The binder covers a mostly helical surface near the N-terminus of its target, a carboxymuconolactone decarboxylase family protein from Mycobacteroides chelonae. Nonpolar side chains run along this surface, bordered by polar and charged ones.

Target sequence: MGRHNIFAVLANHPDLLQQWMQFTGHILVGSSLPARERELVILRTGWLCRSEYEFGQHRVLGRHAGLTEHDIVWITEAEVGSGWSERDRILLLVTDQLVTEHQLSDTLWKALSTGWSLHQVMDIVFTVGQYVLVSTALNTFQVPLDEGLEGFSA

Starting 79-residue minibinder: SKKKVIILLIKIYDIMEYLIIMGDEAEDEKEEFREEYGNGFNFSNMSEEELDEELEKIDEYLEENGIDVDDDEIEEMLN

A model of the two together, with the target as the first chain:
Amino acid sequence: MGRHNIFAVLANHPDLLQQWMQFTGHILVGSSLPARERELVILRTGWLCRSEYEFGQHRVLGRHAGLTEHDIVWITEAEVGSGWSERDRILLLVTDQLVTEHQLSDTLWKALSTGWSLHQVMDIVFTVGQYVLVSTALNTFQVPLDEGLEGFSA
Amino acid sequence: SKKKVIILLIKIYDIMEYLIIMGDEAEDEKEEFREEYGNGFNFSNMSEEELDEELEKIDEYLEENGIDVDDDEIEEMLN
């Protein structure tokens, strides 16, 4: 595993770190989302929040979860293109709207809730929120990329 | 101590990454993780002896699964 510079910052507030780690454990290990789709949502969130740290960490985890390098490049495009499967496209559009509008339109809500279980819908929403929170902290505290990782560029 | 709690949490994060990387091959281990930690971490309320026991358990788990953790690097990061 690698060094995690985020802990150099979070260690300054151990009570916060402990609480954050509990929720993080659900999002990463206990989620109802399949790993590939979890990482798709996380990577898109990190890109939209301009967090090279979050994106760089999850580029590695995303590749292990089944995202290709081509997928990762596509995640950084401003428009969600038609090359994605319909399920992936819905996840990316949902992520975009949650990050920018802080809610879902009726159209995206219907698409999401038709294709995903209630637990999965809730995990998608909370995964986006978690990584907006994480990206905000990483950017605000200027956490450097961990050694050996690439940010947005590959 | 607060330092031991932080070290435990860092090492637990390394376990999380290990489980993510293993993917479907680690479903039993993911379930064990959820059972052990899903109701919360209680490290801040532990005595120093309890924290030492938890660190020993975590270090054994890391060794058994080949999860390479550099204790000197963790100490350096925490200063």
């Amino acid at each position: 595993m690698g060094r995690h510079n985020i802990f150099a910052v979070l260690a300054n507030h151990p009570d916060l770190l402990q609480q954050w780690m509990q929720f993080t454990g659900h999002i990463l290990v206990g989620s109802s989302l399949p790993a590939r789709e979890r990482e798709l949502v996380i990577l898109r969130t990190g890109w939209l929040c301009r967090s090279e740290y979050e994106f760089g960490q999850h580029r590695v985890l995303g590749r292990h979860a089944g995202l290709t390098e081509h997928d990762i490049v596509w995640i950084t495009e401003a428009e969600v293109g038609s090359g994605w499967s319909e399920r992936d496209r819905i996840l990316l559009l949902v992520t975009d709207q949650l990050v920018t509008e802080h809610q879902l339109s009726d159209t995206l809500w219907k698409a999401l809730s038709t294709g995903w279980s209630l637990h999965q819908v809730m995990d998608i929403v909370f995964t986006v929120g978690q990584y907006v929170l994480v990206s905000t902290a990483l950017n605000t505290f200027q956490v450097p990329l961990d050694e050996g990782l690439e940010g947005f560029s590959a | 101590s607060k330092k031991k709690v932080i070290i435990l949490l860092i090492k637990i994060y390394d376990i999380m990454e290990y489980l993510i990387i293993m993917g479907d091959e680690a479903e039993d281990e993911k379930e064990e993780f959820r059972e052990e930690y899903g109701n919360g971490f209680n490290f801040s309320n532990m005595s120093e002896e309890e924290l030492d026991e938890e660190l020993e358990k975590i270090d054994e788990y890391l060794e058994e699964n080949g999860i390479d953790v550099d204790d000197d690097e963790i100490e350096e990061m925490l200063n």

All structures and binding outcomes here come from computation, not measurement. Each variant is compared with its parent, the best design up to that point. Edited residues belong to the binder, and the residues they touch belong to the target.

## Variant 1

Binder D14 and E17, in helix 1, touch target M1 and hydrogen-bond to H4, while loop residue S44 hydrogen-bonds to Q18. Would D14->L/E17->I/S44->L loosen the binder's grip?

No, the predicted grip stays about the same, and the parent is retained. I17 reaches target L61 and L44 settles against P14, D15 and Q18. This added packing may offset the lost hydrogen bonds to H4.

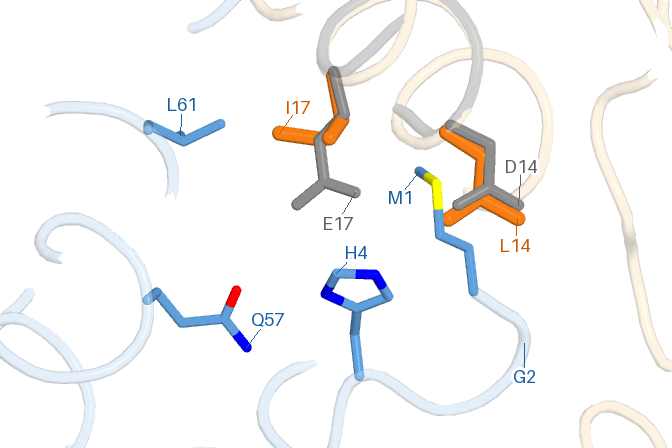
E17->I and D14->L near target M1, H4 and L61, with old side chains gray, new ones orange and target residues blue. Here and below, any dashes link polar atoms that lie close in one sampled model; the discussion ignores those that don't recur across predictions.

## Variant 2

In helix 1, Y13 lies against target H4, F7 and M21, E17 bonds to H4, and I20 touches L28 and L61. Is Y13->L/E17->L/I20->T tolerated?

No, predicted affinity falls sharply. Position 13 loses target M21, position 17 loses H4 and position 20 loses L28. Smaller side chains at 13 and 20 probably leave nonpolar surface uncovered.

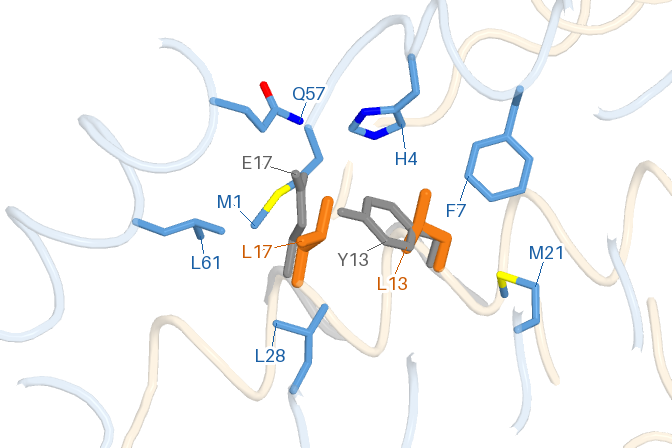
Y13->L and E17->L with target M1, H4, F7 and M21.

## Variant 3

Binder I6 rests on target A11, P14 and L17, and L9 on L17, Q18 and M21. Binder E17 and S44 bond to H4 and Q18, respectively. How does I6->F/L9->N/E17->P/S44->A compare with the parent?

It is predicted to bind far worse, and the model cannot place it reliably. Proline may disrupt helix 1, and asparagine may suit the greasy patch poorly.

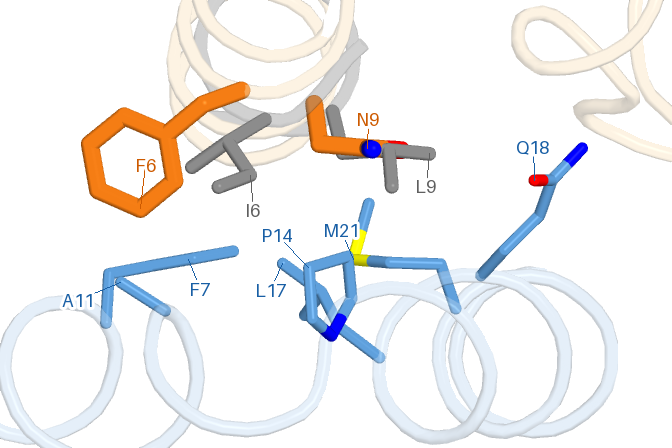
L9->N and I6->F with target A11, P14, L17, Q18 and M21.

## Variant 4

F33 in helix 2 touches target V29, and M77 in helix 4 covers F7 and A8. In the loop, F41 lies on Q18, M21 and Q22, while F43 grazes Q18. Does F33->L/F41->D/F43->M/M77->Q tighten or loosen the modelled complex?

It loosens it greatly. L33 leaves the target, D41 keeps only a backbone hydrogen bond, and Q77 trades F7 and A8 for R3 and H4. Lost nonpolar packing is the likely cost.

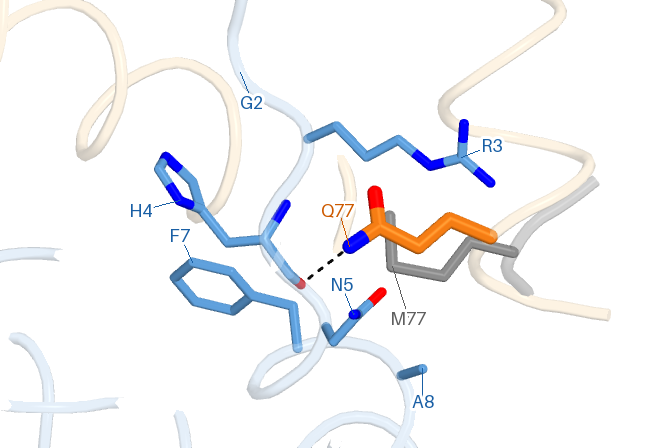
M77->Q with target R3, H4, F7 and A8.

## Variant 5

Binder E17 meets target M1 and H4, I20 meets L28 and L61, and S44 meets Q18. With E17->I/I20->V/S44->L, would this be a poorer binder?

No, it is predicted to be a better one, and it becomes the parent. I17 adds target L61, V20 keeps its partners and adds R38, and L44 covers P14, D15 and Q18. Variant 1 shares the edits at 17 and 44, so the advantage presumably comes from keeping D14, introducing V20, or both.

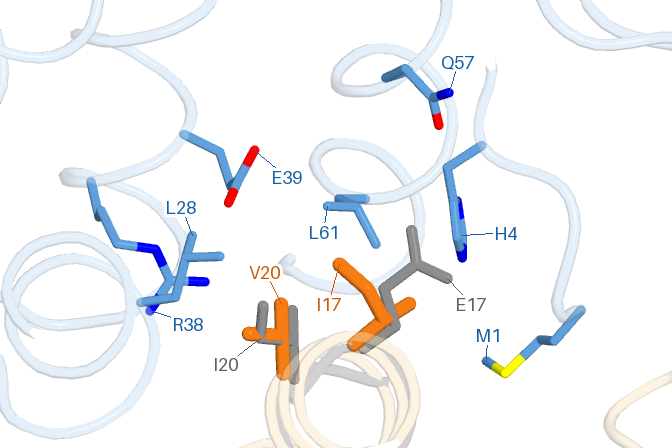
E17->I and I20->V with target M1, L28, R38 and L61.

## Variant 6

The backbones of binder Y37 and F43 hydrogen-bond to target Q22 and Q18, respectively, and D68 grazes M1. Is Y37->N/F43->L/D68->S one to keep or toss?

Either would do, as predicted binding hardly changes, so the parent stays. N37 adds contacts with target Q22 and G25, and S68 bonds to M1. L43 preserves the bond to Q18, which is made through the backbone. Losses around target P14 and L17 may cancel the gains.

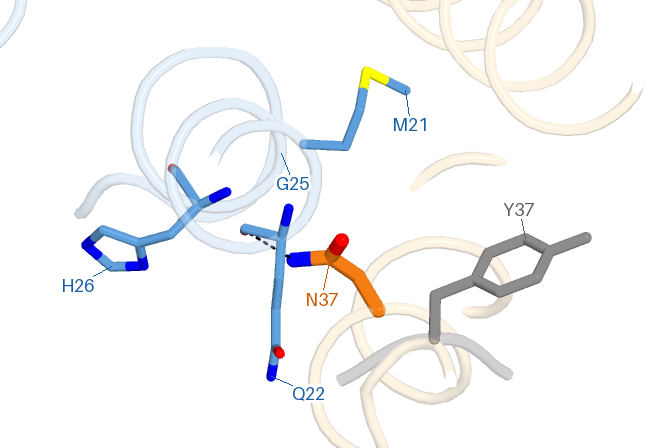
Y37->N with target Q22 and G25.

## Variant 7

Binder D14 bonds to target H4, L19 touches V29, and L44 covers P14, D15 and Q18. D70 has no lasting contact. Would D14->N/L19->A/L44->I/D70->Q weaken the grip?

Yes, the predicted grip loosens. N14 still bonds to H4, but A19 no longer reaches V29 and I44 loses D15. Thinner packing or the missing charge at 14 could be responsible.

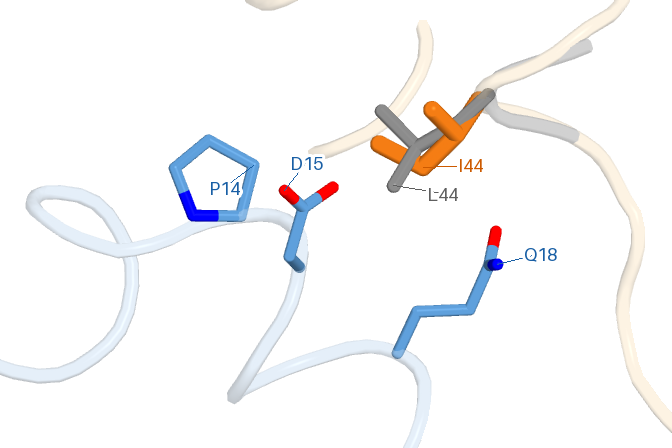
L44->I with target P14, D15 and Q18.

## Variant 8

Binder L9 and F41 both touch target Q18 and M21, D14 bonds to H4, and I17 touches M1 and L61. Can L9->I/D14->Q/I17->V/F41->E be made without losing affinity?

No, computed affinity drops. I9 keeps its partners, but Q14 loses the hydrogen bond, V17 falls short of L61, and E41 gives up the ring's packing. A carboxylate is probably a poor cover for target M21.

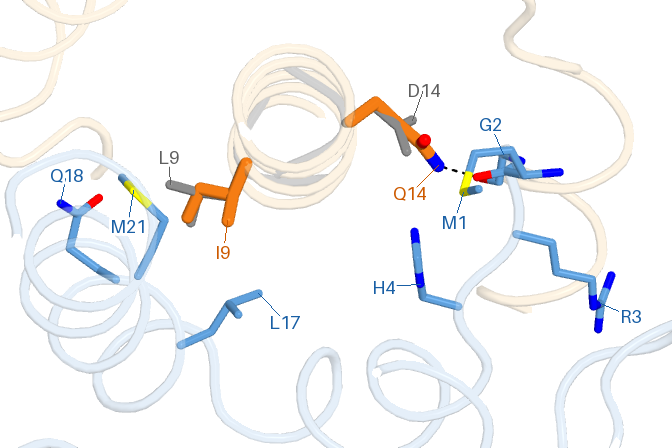
L9->I and D14->Q with target H4, L17, Q18 and M21.

## Variant 9

Binder K2 touches target P14 and F33 touches V29. E76 skims R3, and D70 makes no regular contact. How does K2->H/F33->V/D70->L/E76->K fare against the parent?

It is predicted to bind worse. H2 still meets P14, but V33 scarcely reaches V29, suggesting that it is too short. K76 also brings positive charge near target R3, which may be unfavorable.

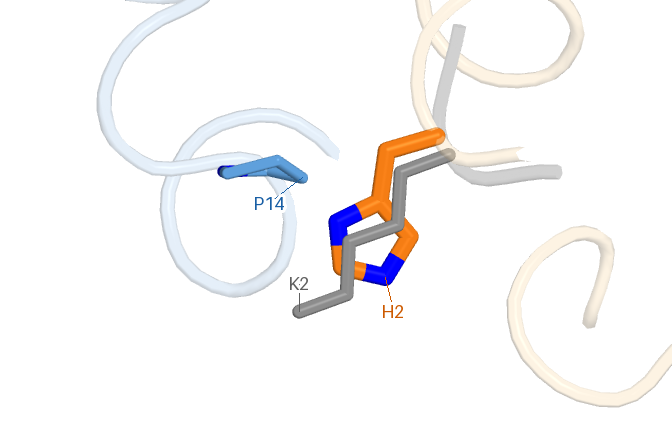
K2->H with target P14.

## Variant 10

Binder L9 and Y13 flank target M21, while K30 and F33 touch V29. In the model, does L9->P/Y13->W/K30->E/F33->I tighten or loosen the complex?

It loosens it severely, leaving no dependable binding arrangement. Proline lacks the backbone NH that a helix relies on, making P9 a plausible culprit, though the other edits may contribute.

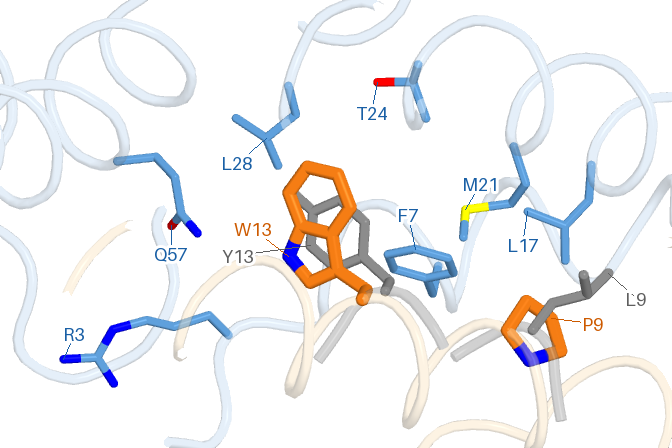
Y13->W and L9->P with target F7, L17 and M21.

## Variant 11

Binder F33 touches target V29, G40 bonds through its backbone to Q22, E73 forms a salt bridge with R3, and L78 brushes A11. Suppose F33->M/G40->L/E73->D/L78->S were present: would binding suffer?

Yes, the prediction is far poorer. M33 and S78 lose contact, and the shorter D73 loses the salt bridge. L40 gains target M21, but replacing glycine may strain the loop.

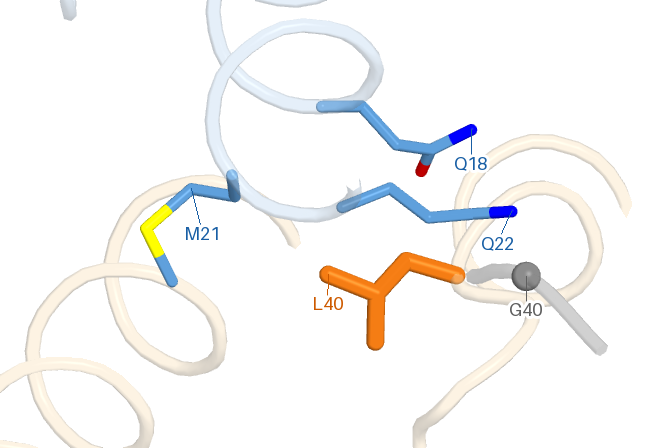
G40->L with target Q18, M21 and Q22.

## Variant 12

Binder D14 bonds to target H4, F41 lies on Q18, M21 and Q22, and I67 touches M1. Should D14->V/F41->L/I67->Q be kept or tossed?

Toss it, since predicted binding worsens. L41 preserves the phenylalanine's contacts, so the cause may lie near the target's N-terminus, where V14 cannot bond to H4 and Q67 leaves M1.

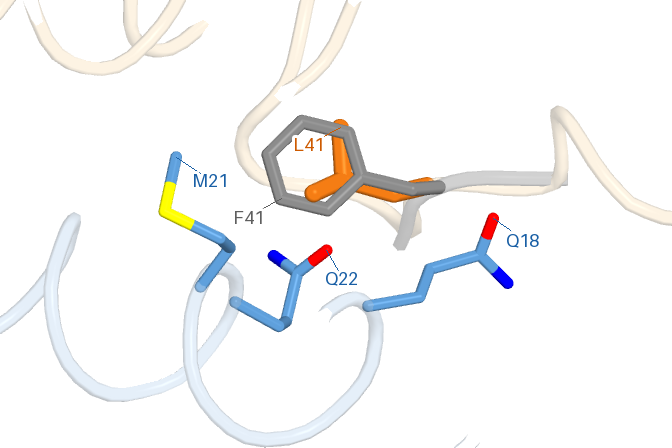
F41->L with target Q18, M21 and Q22.

## Variant 13

Binder Y18 grazes target M1. In the loop, N42 grazes Q18, F43 and L44 bond to it through their backbones, and L44 also covers P14 and D15. Would Y18->R/N42->F/F43->E/L44->Y lose grip?

Yes, the predicted grip is much looser. F42 rests on Q18, but R18, E43 and Y44 make no sustained contact. The loop seems to lose the shape that presents its backbone to the target.

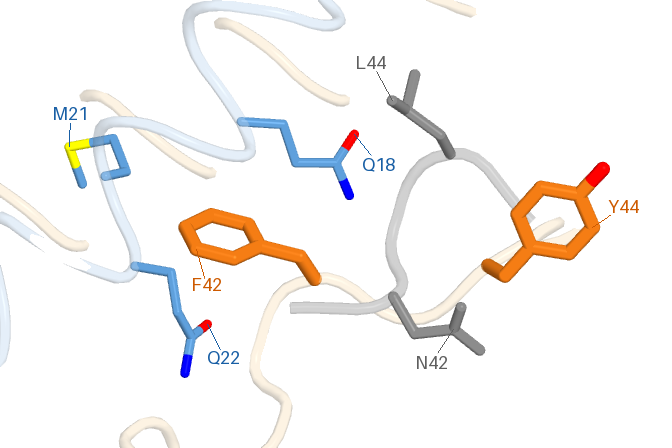
L44->Y and N42->F with target Q18, M21 and Q22, the old binder overlaid on the new pose.

## Variant 14

Binder M16 spans target M21, T24, G25 and V29. D14 bonds to H4, R34 bonds to the V29 backbone, and E76 skims R3. Is D14->A/M16->Q/R34->A/E76->D tolerated?

No, much of the predicted affinity is lost. Q16 retains only V29, and neither alanine keeps its predecessor's hydrogen bond. Glutamine is about as long as methionine but probably too polar here.

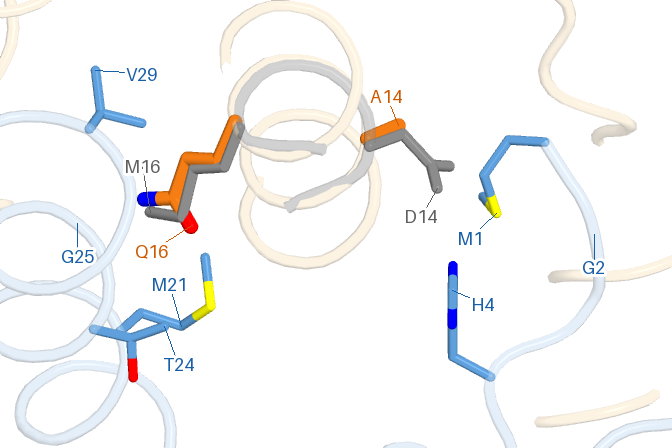
M16->Q and D14->A with target H4, M21, T24, G25 and V29.

## Variant 15

Binder D14 bonds to target H4 and R34 to the V29 backbone. F41 and F43 hold Q18, with F41 also covering M21 and Q22. Where does D14->L/R34->Q/F41->Y/F43->N stand relative to the parent?

It is predicted to bind far worse. Positions 14, 34 and 43 lose their hydrogen bonds, and Y41 loses its packing despite keeping a ring. The added hydroxyl or the polar N43 may displace the loop.

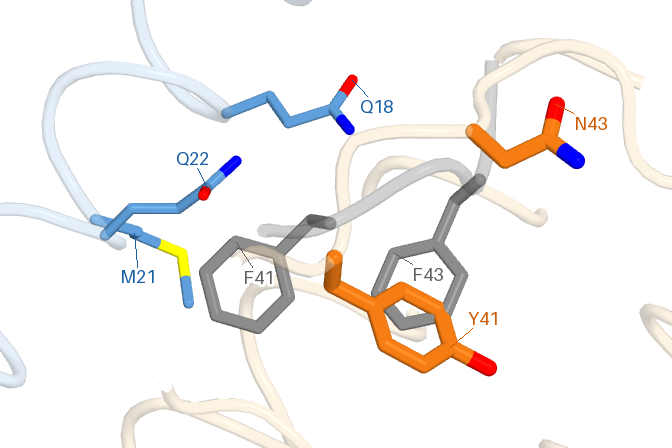
F41->Y and F43->N with target Q18, M21 and Q22.

## Variant 16

Binder I6 rests on target A11, P14 and L17, and Y18 grazes M1. L62 in helix 3 and E75 in helix 4 make no lasting target contact. Does I6->V/Y18->W/L62->I/E75->Q tighten or loosen the modelled complex?

It tightens it, and these edits are carried forward. V6 keeps the same partners, while the other new residues stay clear of the target. Binder D14 gains a salt bridge with target R3, and I10 reaches H4. A small repositioning may help, but the contacts do not reveal which edit matters.

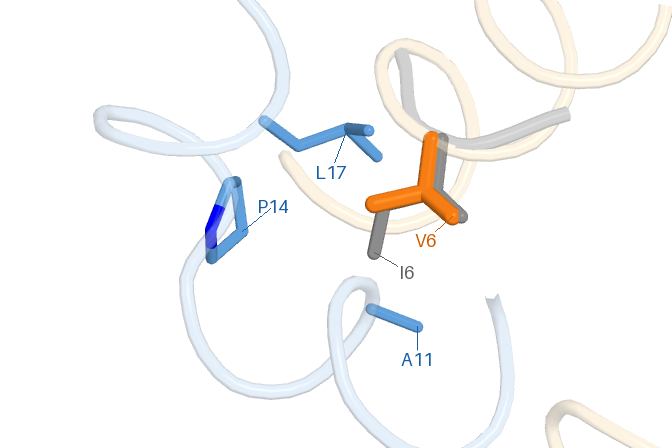
I6->V with target A11, P14 and L17.

## What the target asks of a binder

Variant 16 is the best design overall and is predicted to bind far better than the start. It carries I6->V/E17->I/Y18->W/I20->V/S44->L/L62->I/E75->Q.

Final sequence: SKKKVVILLIKIYDIMIWLVIMGDEAEDEKEEFREEYGNGFNFLNMSEEELDEELEKIDEYIEENGIDVDDDEIQEMLN

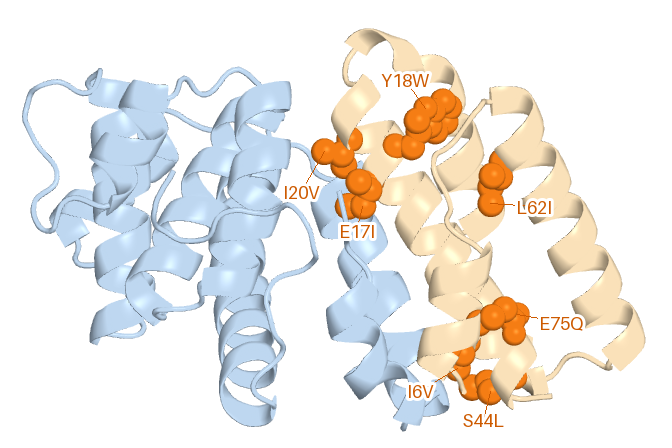
The whole final complex, with the target pale blue, the binder pale orange and side chains that differ from the start as orange spheres.

The predictions favor an unbroken helix 1 with a largely nonpolar face. Binder V6, L9, I10, Y13 and M16 cover the target from F7 to V29, and the branched I17, V20 and I21 gather around target L61. Helix 2 holds target V29 through the ring of F33 and a hydrogen bond from R34, while M77 in helix 4 covers target F7 and A8.

Polar partners appear useful at target R3 and H4, served by binder D14, D68 and E73. Target Q18 and Q22 take backbone hydrogen bonds from the binder's loop, where F41 and L44 add nonpolar packing.

Because the edits come in groups, individual effects remain inferences. Still, the predictions argue against proline in helix 1, polar residues at binder positions 9, 16 and 41, replacing F33, and giving up the hydrogen bonds of D14 and R34.